Side-chain replacements in an antibody Fv against a PilZ domain protein

The target is a PilZ domain-containing protein from Acidobacteriota.

Target sequence: MTMQSPANTRRWPRYPVNLPVSILLCDGPKEKHVSGLGIEISEGGMSLYAGIPLQPGDLTEIEFSQPHHARITAVVRNRTGYWFGLEFISRLLS

Starting Fv, with the heavy (H:) and light (L:) chains each numbered sequentially: VH: QVQLVQSGAELKKPGSSVKVSCKASGYTFTDHSMNWVKQAPGQGLEWIGRIDPEDGDTHYNQDFKDKATLTVDKSTNTAYMELSSLRSEDTAVYYCARGLIRYLGDWGQGTLVTVSS VL: DIQMTQSPSTLSASVGDRVTITCKASENISYFLSWYQQKPGKAPKLLIYGASLLETGVPSRFSGSGSGTDFTLTISSLQPDDFATYYCGQKSKGPFTFGQGTKVEVK

All structures and effects on binding described here are computed predictions, and none comes from an experiment.

Candidate 1. H:R50Y replaces a CDR-H2 arginine that rests against G28 of the target (target residues carry no prefix). With the tyrosine introduced, predicted affinity holds steady, so the starting design remains the reference, the best design so far. The ring covers G28 and P29, and H:D57 gains a salt bridge to K30, but these additions bring no evident benefit.

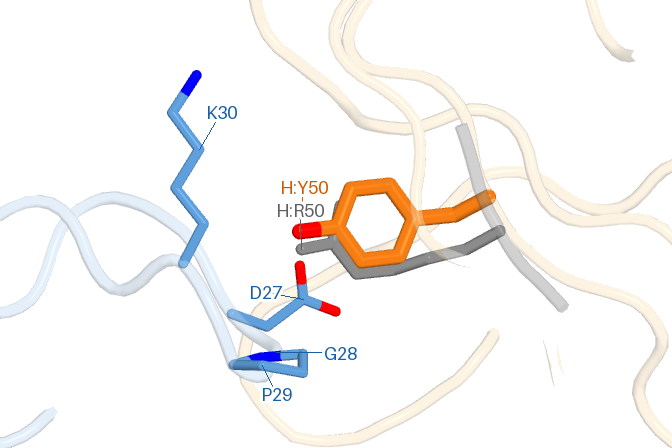
H:R50Y beside target D27, G28, P29 and K30, with the old side chain in gray, the new one in orange and target residues in blue. Dashes in these pictures mark polar contacts in a single prediction; the text follows the consensus of the predictions, so the two can differ.

Candidate 2. L:G94A adds a methyl group to a CDR-L3 glycine that has no lasting contact with the target. It seems that this replacement is favorable to predicted binding, and the candidate becomes the reference. The alanine makes no stable contact either, although H:R50 now reaches P29. Alanine allows fewer backbone conformations than glycine, so it may help indirectly by steadying the loop.

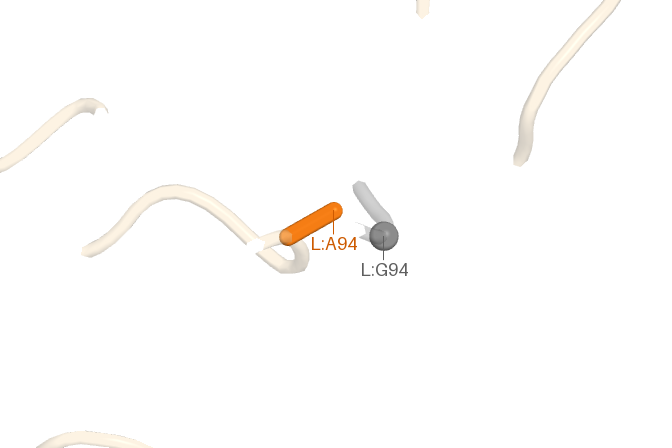
L:G94A, with no target residue near enough to be drawn.

Candidate 3. H:G99H puts a histidine in CDR-H3, where glycine only grazes D27. Predicted binding goes down, and the replacement is dropped. The histidine hydrogen-bonds to D27, including its backbone, while H:I101 gains contact with L25 and H:R102 with L59. However, H:S33 loses its hydrogen bond to D27, H:D55 its salt bridge to K32, and H:I101 its contact with C26. Making room for the ring probably costs more than its bonds return.

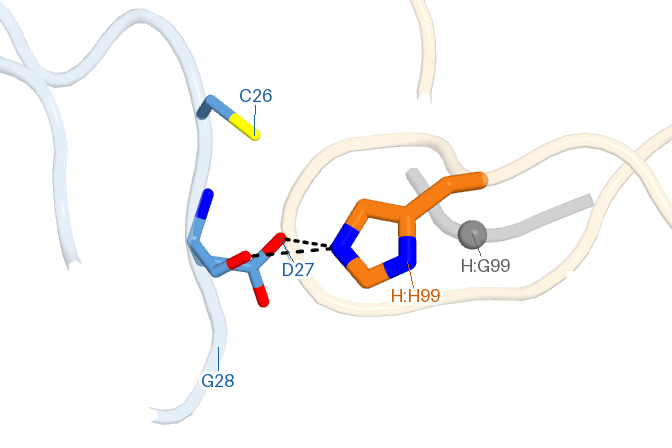
H:G99H beside target C26, D27 and G28.

Candidate 4. H:N35R and H:D57Q replace a CDR-H1 asparagine at the fringe of D27 and a CDR-H2 aspartate lying against P29. The pair gives what is likely a far poorer binder than the reference, and it is discarded. The complex cannot be modelled reliably, so there are no new contacts to interpret. A long, charged arginine may not fit at the base of CDR-H1, but neither replacement is tested alone.

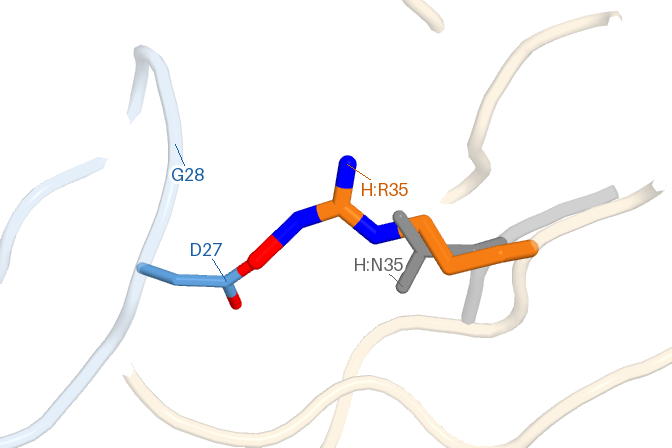
H:N35R beside target D27 and G28.

Candidate 5. H:D31E lengthens a CDR-H1 residue touching P53, and L:F32L removes a CDR-L1 ring touching T73. The predicted verdict is an equivalent binder, leaving the reference unchanged. The glutamate keeps the P53 contact, the leucine only skims E61 and T73, and H:I101 gains contact with L25. Small gains and losses may cancel here.

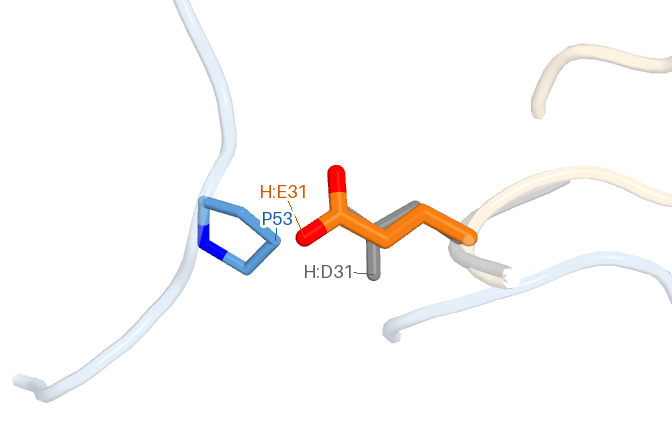
H:D31E beside target P53.

Candidate 6. H:D55Q and H:T58L both alter CDR-H2, where the aspartate forms a salt bridge with K32 and the threonine just brushes P29. With both introduced, computed affinity stays level, and neither is kept. The glutamine and leucine make only glancing contact with those same partners. H:D57 now meets K30, and H:S33 loses its hydrogen bond to D27. The K32 salt bridge appears dispensable, as exposed ion pairs often are.

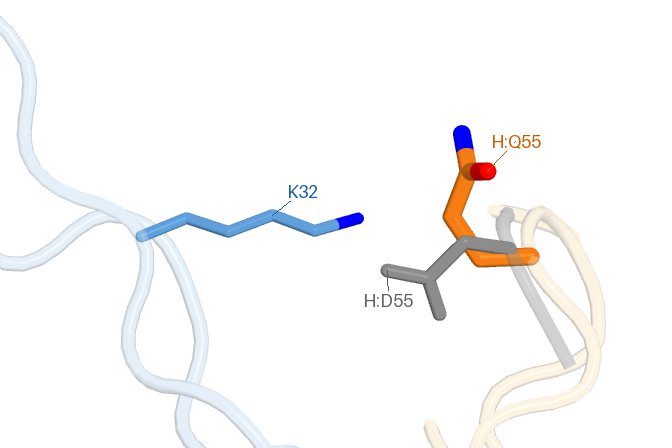
H:D55Q beside target K32.

Candidate 7. H:T58V changes that same threonine at the edge of P29, trading its hydroxyl for a methyl group. It seems inconsequential for predicted binding, and the reference stands. Valine has a similar shape and is just as peripheral, so it probably buries too little surface for its hydrophobicity to matter.

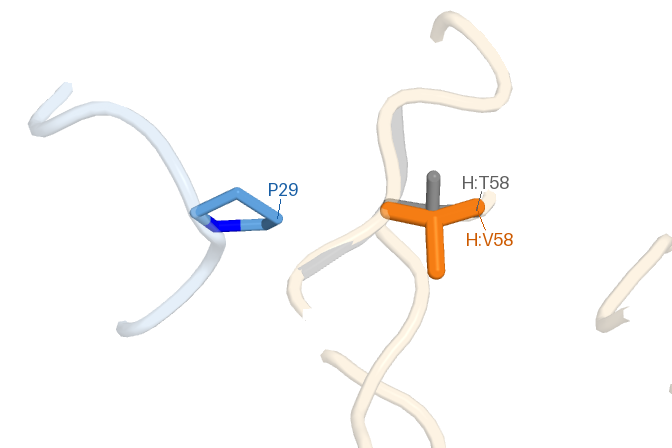
H:T58V beside target P29.

Candidate 8. L:Y31F removes the hydroxyl from a CDR-L1 tyrosine that lies against I89 and S90. Modelled binding stays put, and the tyrosine is retained. Phenylalanine keeps both contacts, which suggests that the ring does the work on this patch.

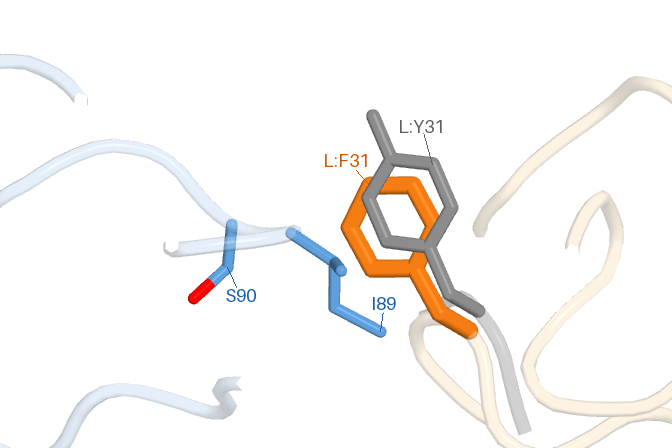
L:Y31F beside target I89 and S90.

Candidate 9. H:R102G removes a CDR-H3 arginine that forms a salt bridge with E61 but also sits near the positive charge of R71. Alongside it, L:S92Y enlarges a CDR-L3 serine with no stable target contact. The result is likely a far better binder, and it becomes the reference. The Fv shifts on the target: the glycine backbone hydrogen-bonds to D27, and the tyrosine rests on C26. H:D31 and H:H32 now touch Q55, and H:L100 touches G57. The contacts of H:S33 with D27, H:R50 with P29 and H:D52 with K32 are lost. Relief from charge repulsion, room for CDR-H3 to settle and the new aromatic contact could all contribute, but their shares cannot be separated.

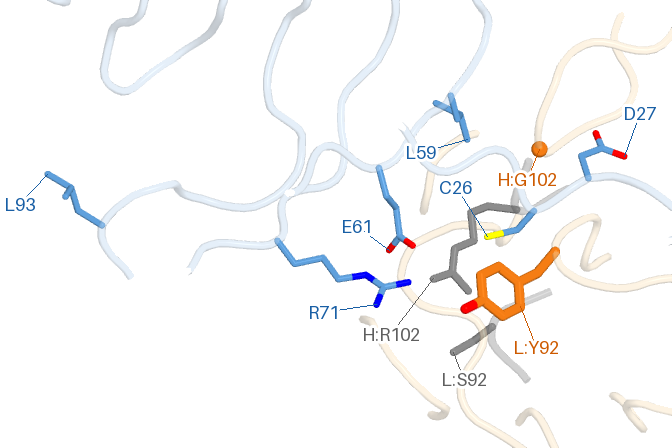
H:R102G and L:S92Y with target C26, D27, L59, E61, R71 and L93.

Candidate 10. H:I101N replaces a CDR-H3 isoleucine that, in the shifted pose, nestles against D27 and D58 and hydrogen-bonds through its backbone to D58 and L59. The predicted verdict is an impaired binder, so isoleucine stays. Asparagine keeps those backbone bonds, adds hydrogen bonds to the backbone of L24, C26, D27 and L59, and touches L54 and D58. H:S33 regains its bond to D27, and L:F32 and L:Y92 reach L24. However, H:R50 loses its salt bridge to D27, L:K91 its close packing with D27, and L:Y49 its hydrogen bond to R77. These losses, plus the cost of stripping water from an amide, plausibly outweigh the new bonds.

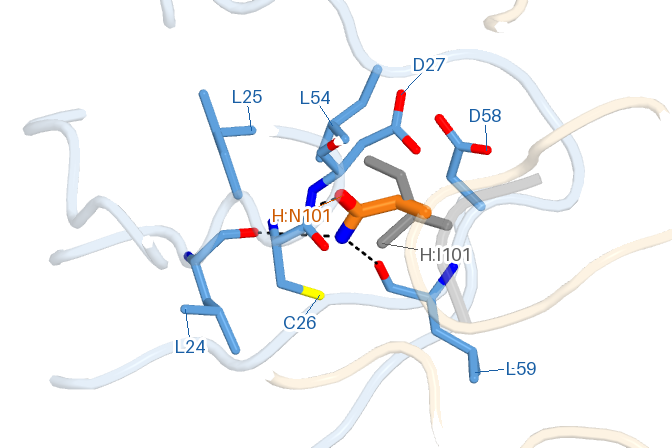
H:I101N among target L24, L25, C26, D27, L54, D58 and L59.

Candidate 11. L:G50Y places a large ring in CDR-L2, at a glycine that comes just within reach of L59 and I89. With it introduced, predicted affinity falls sharply, and the candidate is set aside. No dependable model of the complex emerges. The likeliest explanation is that this spot lies too close to the target to hold a tyrosine.

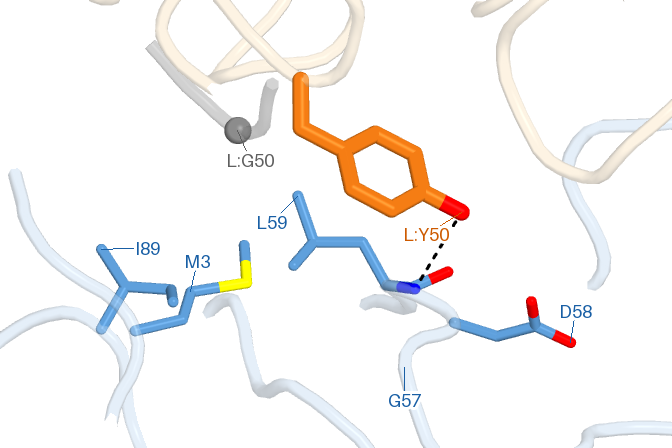
L:G50Y near target M3, G57, D58, L59 and I89.

Candidate 12. H:D31S shortens and neutralizes the CDR-H1 aspartate that now touches Q55. It seems to make no difference to predicted binding, and it is not adopted. Serine touches Q55 too, so this contact apparently needs no negative charge.

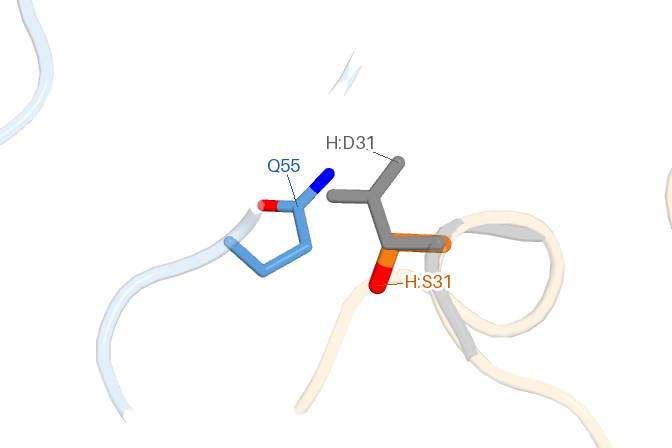
H:D31S beside target Q55.

Candidate 13. L:F32Y adds a hydroxyl to the CDR-L1 ring spread over L59, T60, E61 and T73. Computed binding stays where it is, as does the reference. Tyrosine keeps these contacts except for T60 and forms no new hydrogen bond. Either ring appears adequate for covering this strand surface.

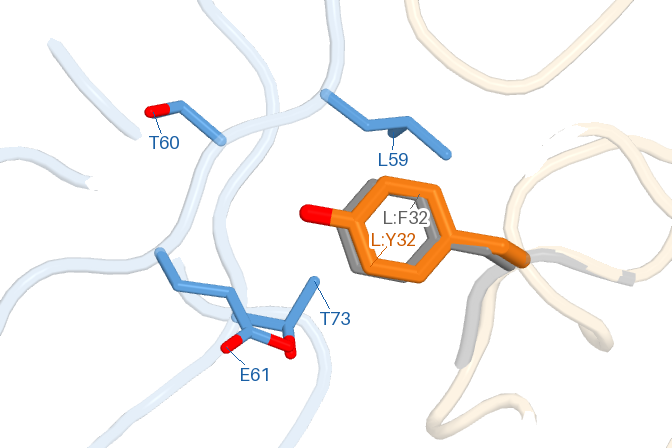
L:F32Y over target L59, T60, E61 and T73.

Candidate 14. L:Y31F and L:Y92P replace a tyrosine against T73 and I89 and another against C26. Together they give what is likely a far poorer binder than the reference, and both are dropped. The new residues touch the same partners, so the contacts alone do not explain the loss. L:Y31F was neutral in the earlier pose, which casts suspicion on the proline: it offers less surface and may distort CDR-L3. This candidate does not isolate its effect, though.

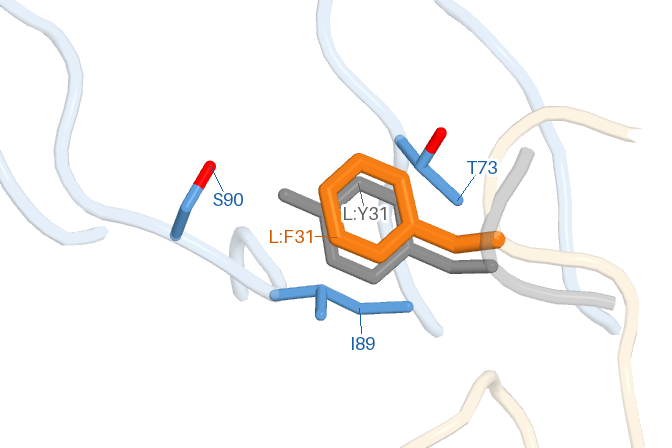
L:Y31F beside target T73, I89 and S90.

Candidate 15. H:D31E lengthens the aspartate touching Q55, while H:R50F removes an arginine that now forms a salt bridge with D27 and hydrogen-bonds to its backbone. The predicted verdict is an impaired binder, and the reference is kept. The glutamate holds on to Q55 and adds a salt bridge to R79, but the phenylalanine scarcely reaches D27. Losing the arginine's bonds is the probable cause. That would fit the tolerance of tyrosine in candidate 1, when H:R50 was not yet bonded to D27.

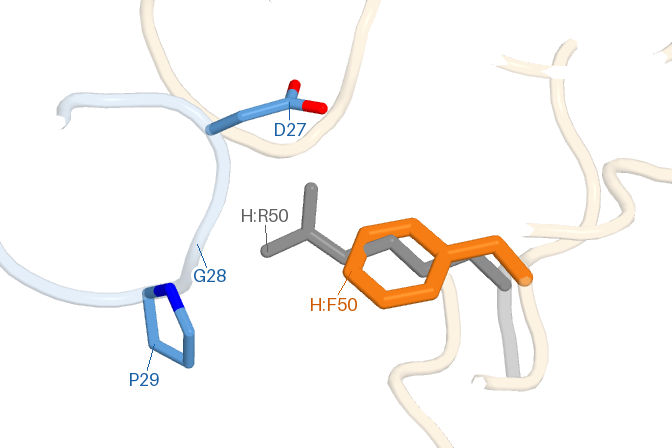
H:R50F beside target D27, G28 and P29.

Candidate 16. L:S52P replaces a CDR-L2 serine in marginal contact with I89. With proline introduced, predicted affinity holds steady, and the serine remains. The proline sits more fully against I89, but this small hydrophobic contact at the rim seems to add little.

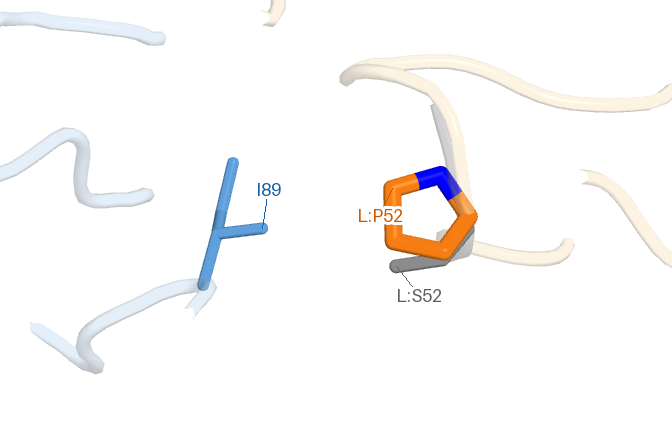
L:S52P beside target I89.

Candidate 17. H:I101V trims the isoleucine against D27 and D58, and L:K91R replaces a CDR-L3 lysine that both lies against D27 and forms a salt bridge with it. The pair seems unfavorable to predicted binding and is not carried forward. Valine keeps the isoleucine's contacts and backbone bonds, while arginine keeps the salt bridge but loses the close packing. A looser fit around D27 could stem from either replacement or both.

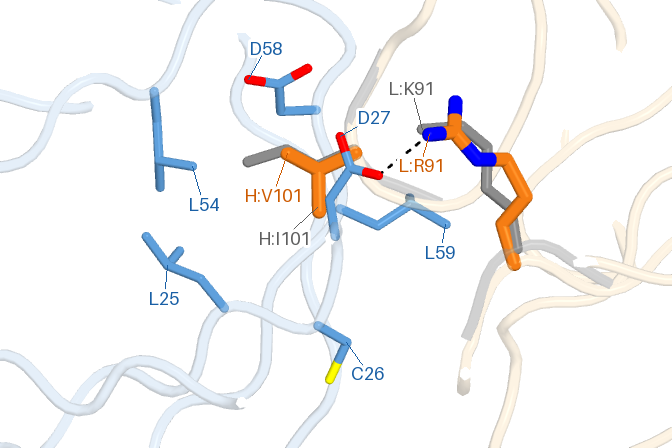
H:I101V and L:K91R with target L25, C26, D27, L54, D58 and L59.

Candidate 18. L:S30A removes a CDR-L1 hydroxyl from a residue that hydrogen-bonds to E61 and T73. Predicted binding stays put, and the reference is unchanged. Alanine makes only faint contact with either residue, so those bonds may be worth little more than bonds to water.

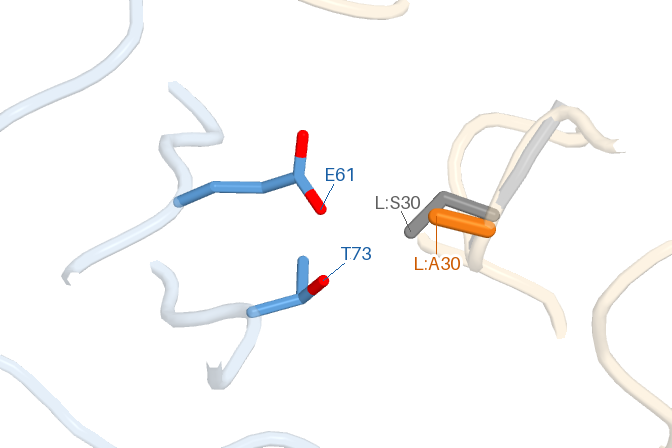
L:S30A beside target E61 and T73.

The best design overall is candidate 9, which carries L:G94A, H:R102G and L:S92Y. It is predicted to bind far better than the starting Fv, and its interface is modelled with confidence.

Final sequence: VH: QVQLVQSGAELKKPGSSVKVSCKASGYTFTDHSMNWVKQAPGQGLEWIGRIDPEDGDTHYNQDFKDKATLTVDKSTNTAYMELSSLRSEDTAVYYCARGLIGYLGDWGQGTLVTVSS VL: DIQMTQSPSTLSASVGDRVTITCKASENISYFLSWYQQKPGKAPKLLIYGASLLETGVPSRFSGSGSGTDFTLTISSLQPDDFATYYCGQKYKAPFTFGQGTKVEVK

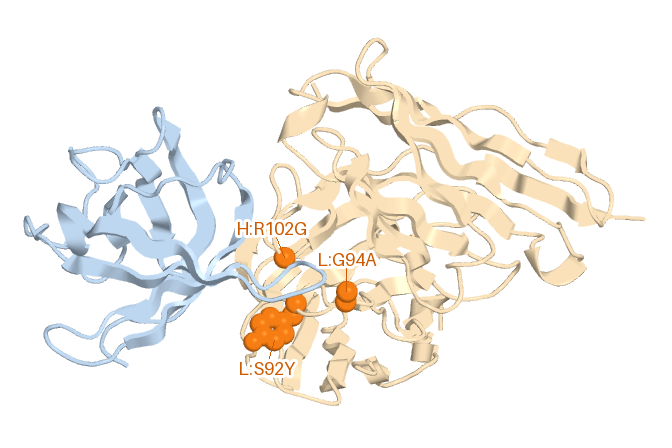
The final complex, with the target in pale blue, the binder in pale orange and the side chains that differ from the start as orange spheres.

The predictions favor a binder that closely surrounds target D27. In the final pose, H:R50 and L:K91 supply positive charges, the H:G102 backbone supplies a hydrogen bond, and H:I101 and L:F96 provide nonpolar walls. Next door, the L:Y92 ring covers C26, while alanine at L:94 seems to help without touching the target. Glycine at H:102 and tyrosine at L:92 are supported only as a pair.

The neighboring strand surface appears to suit backbone hydrogen bonds and aromatic or aliphatic side chains. H:I101 bonds to D58 and L59, H:Y103 and L:Y49 lie against L59, and L:Y49 also bonds to R77. Either phenylalanine or tyrosine serves at L:32 over L59, E61 and T73, while L:Y31 and L:L53 cover I89. The modest changes tried at H:31, H:55, H:58, L:30 and L:52 offer no predicted gain.

The predictions argue against bulky side chains at L:G50 and H:G99, and against asparagine at H:101. From paired replacements, they also suggest avoiding arginine at H:35 or H:102, proline at L:92, and changes that loosen the grip of H:R50, H:I101 and L:K91 on D27. In these models, an added hydrogen bond or salt bridge is a poor trade when it comes with a weaker hold on that aspartate.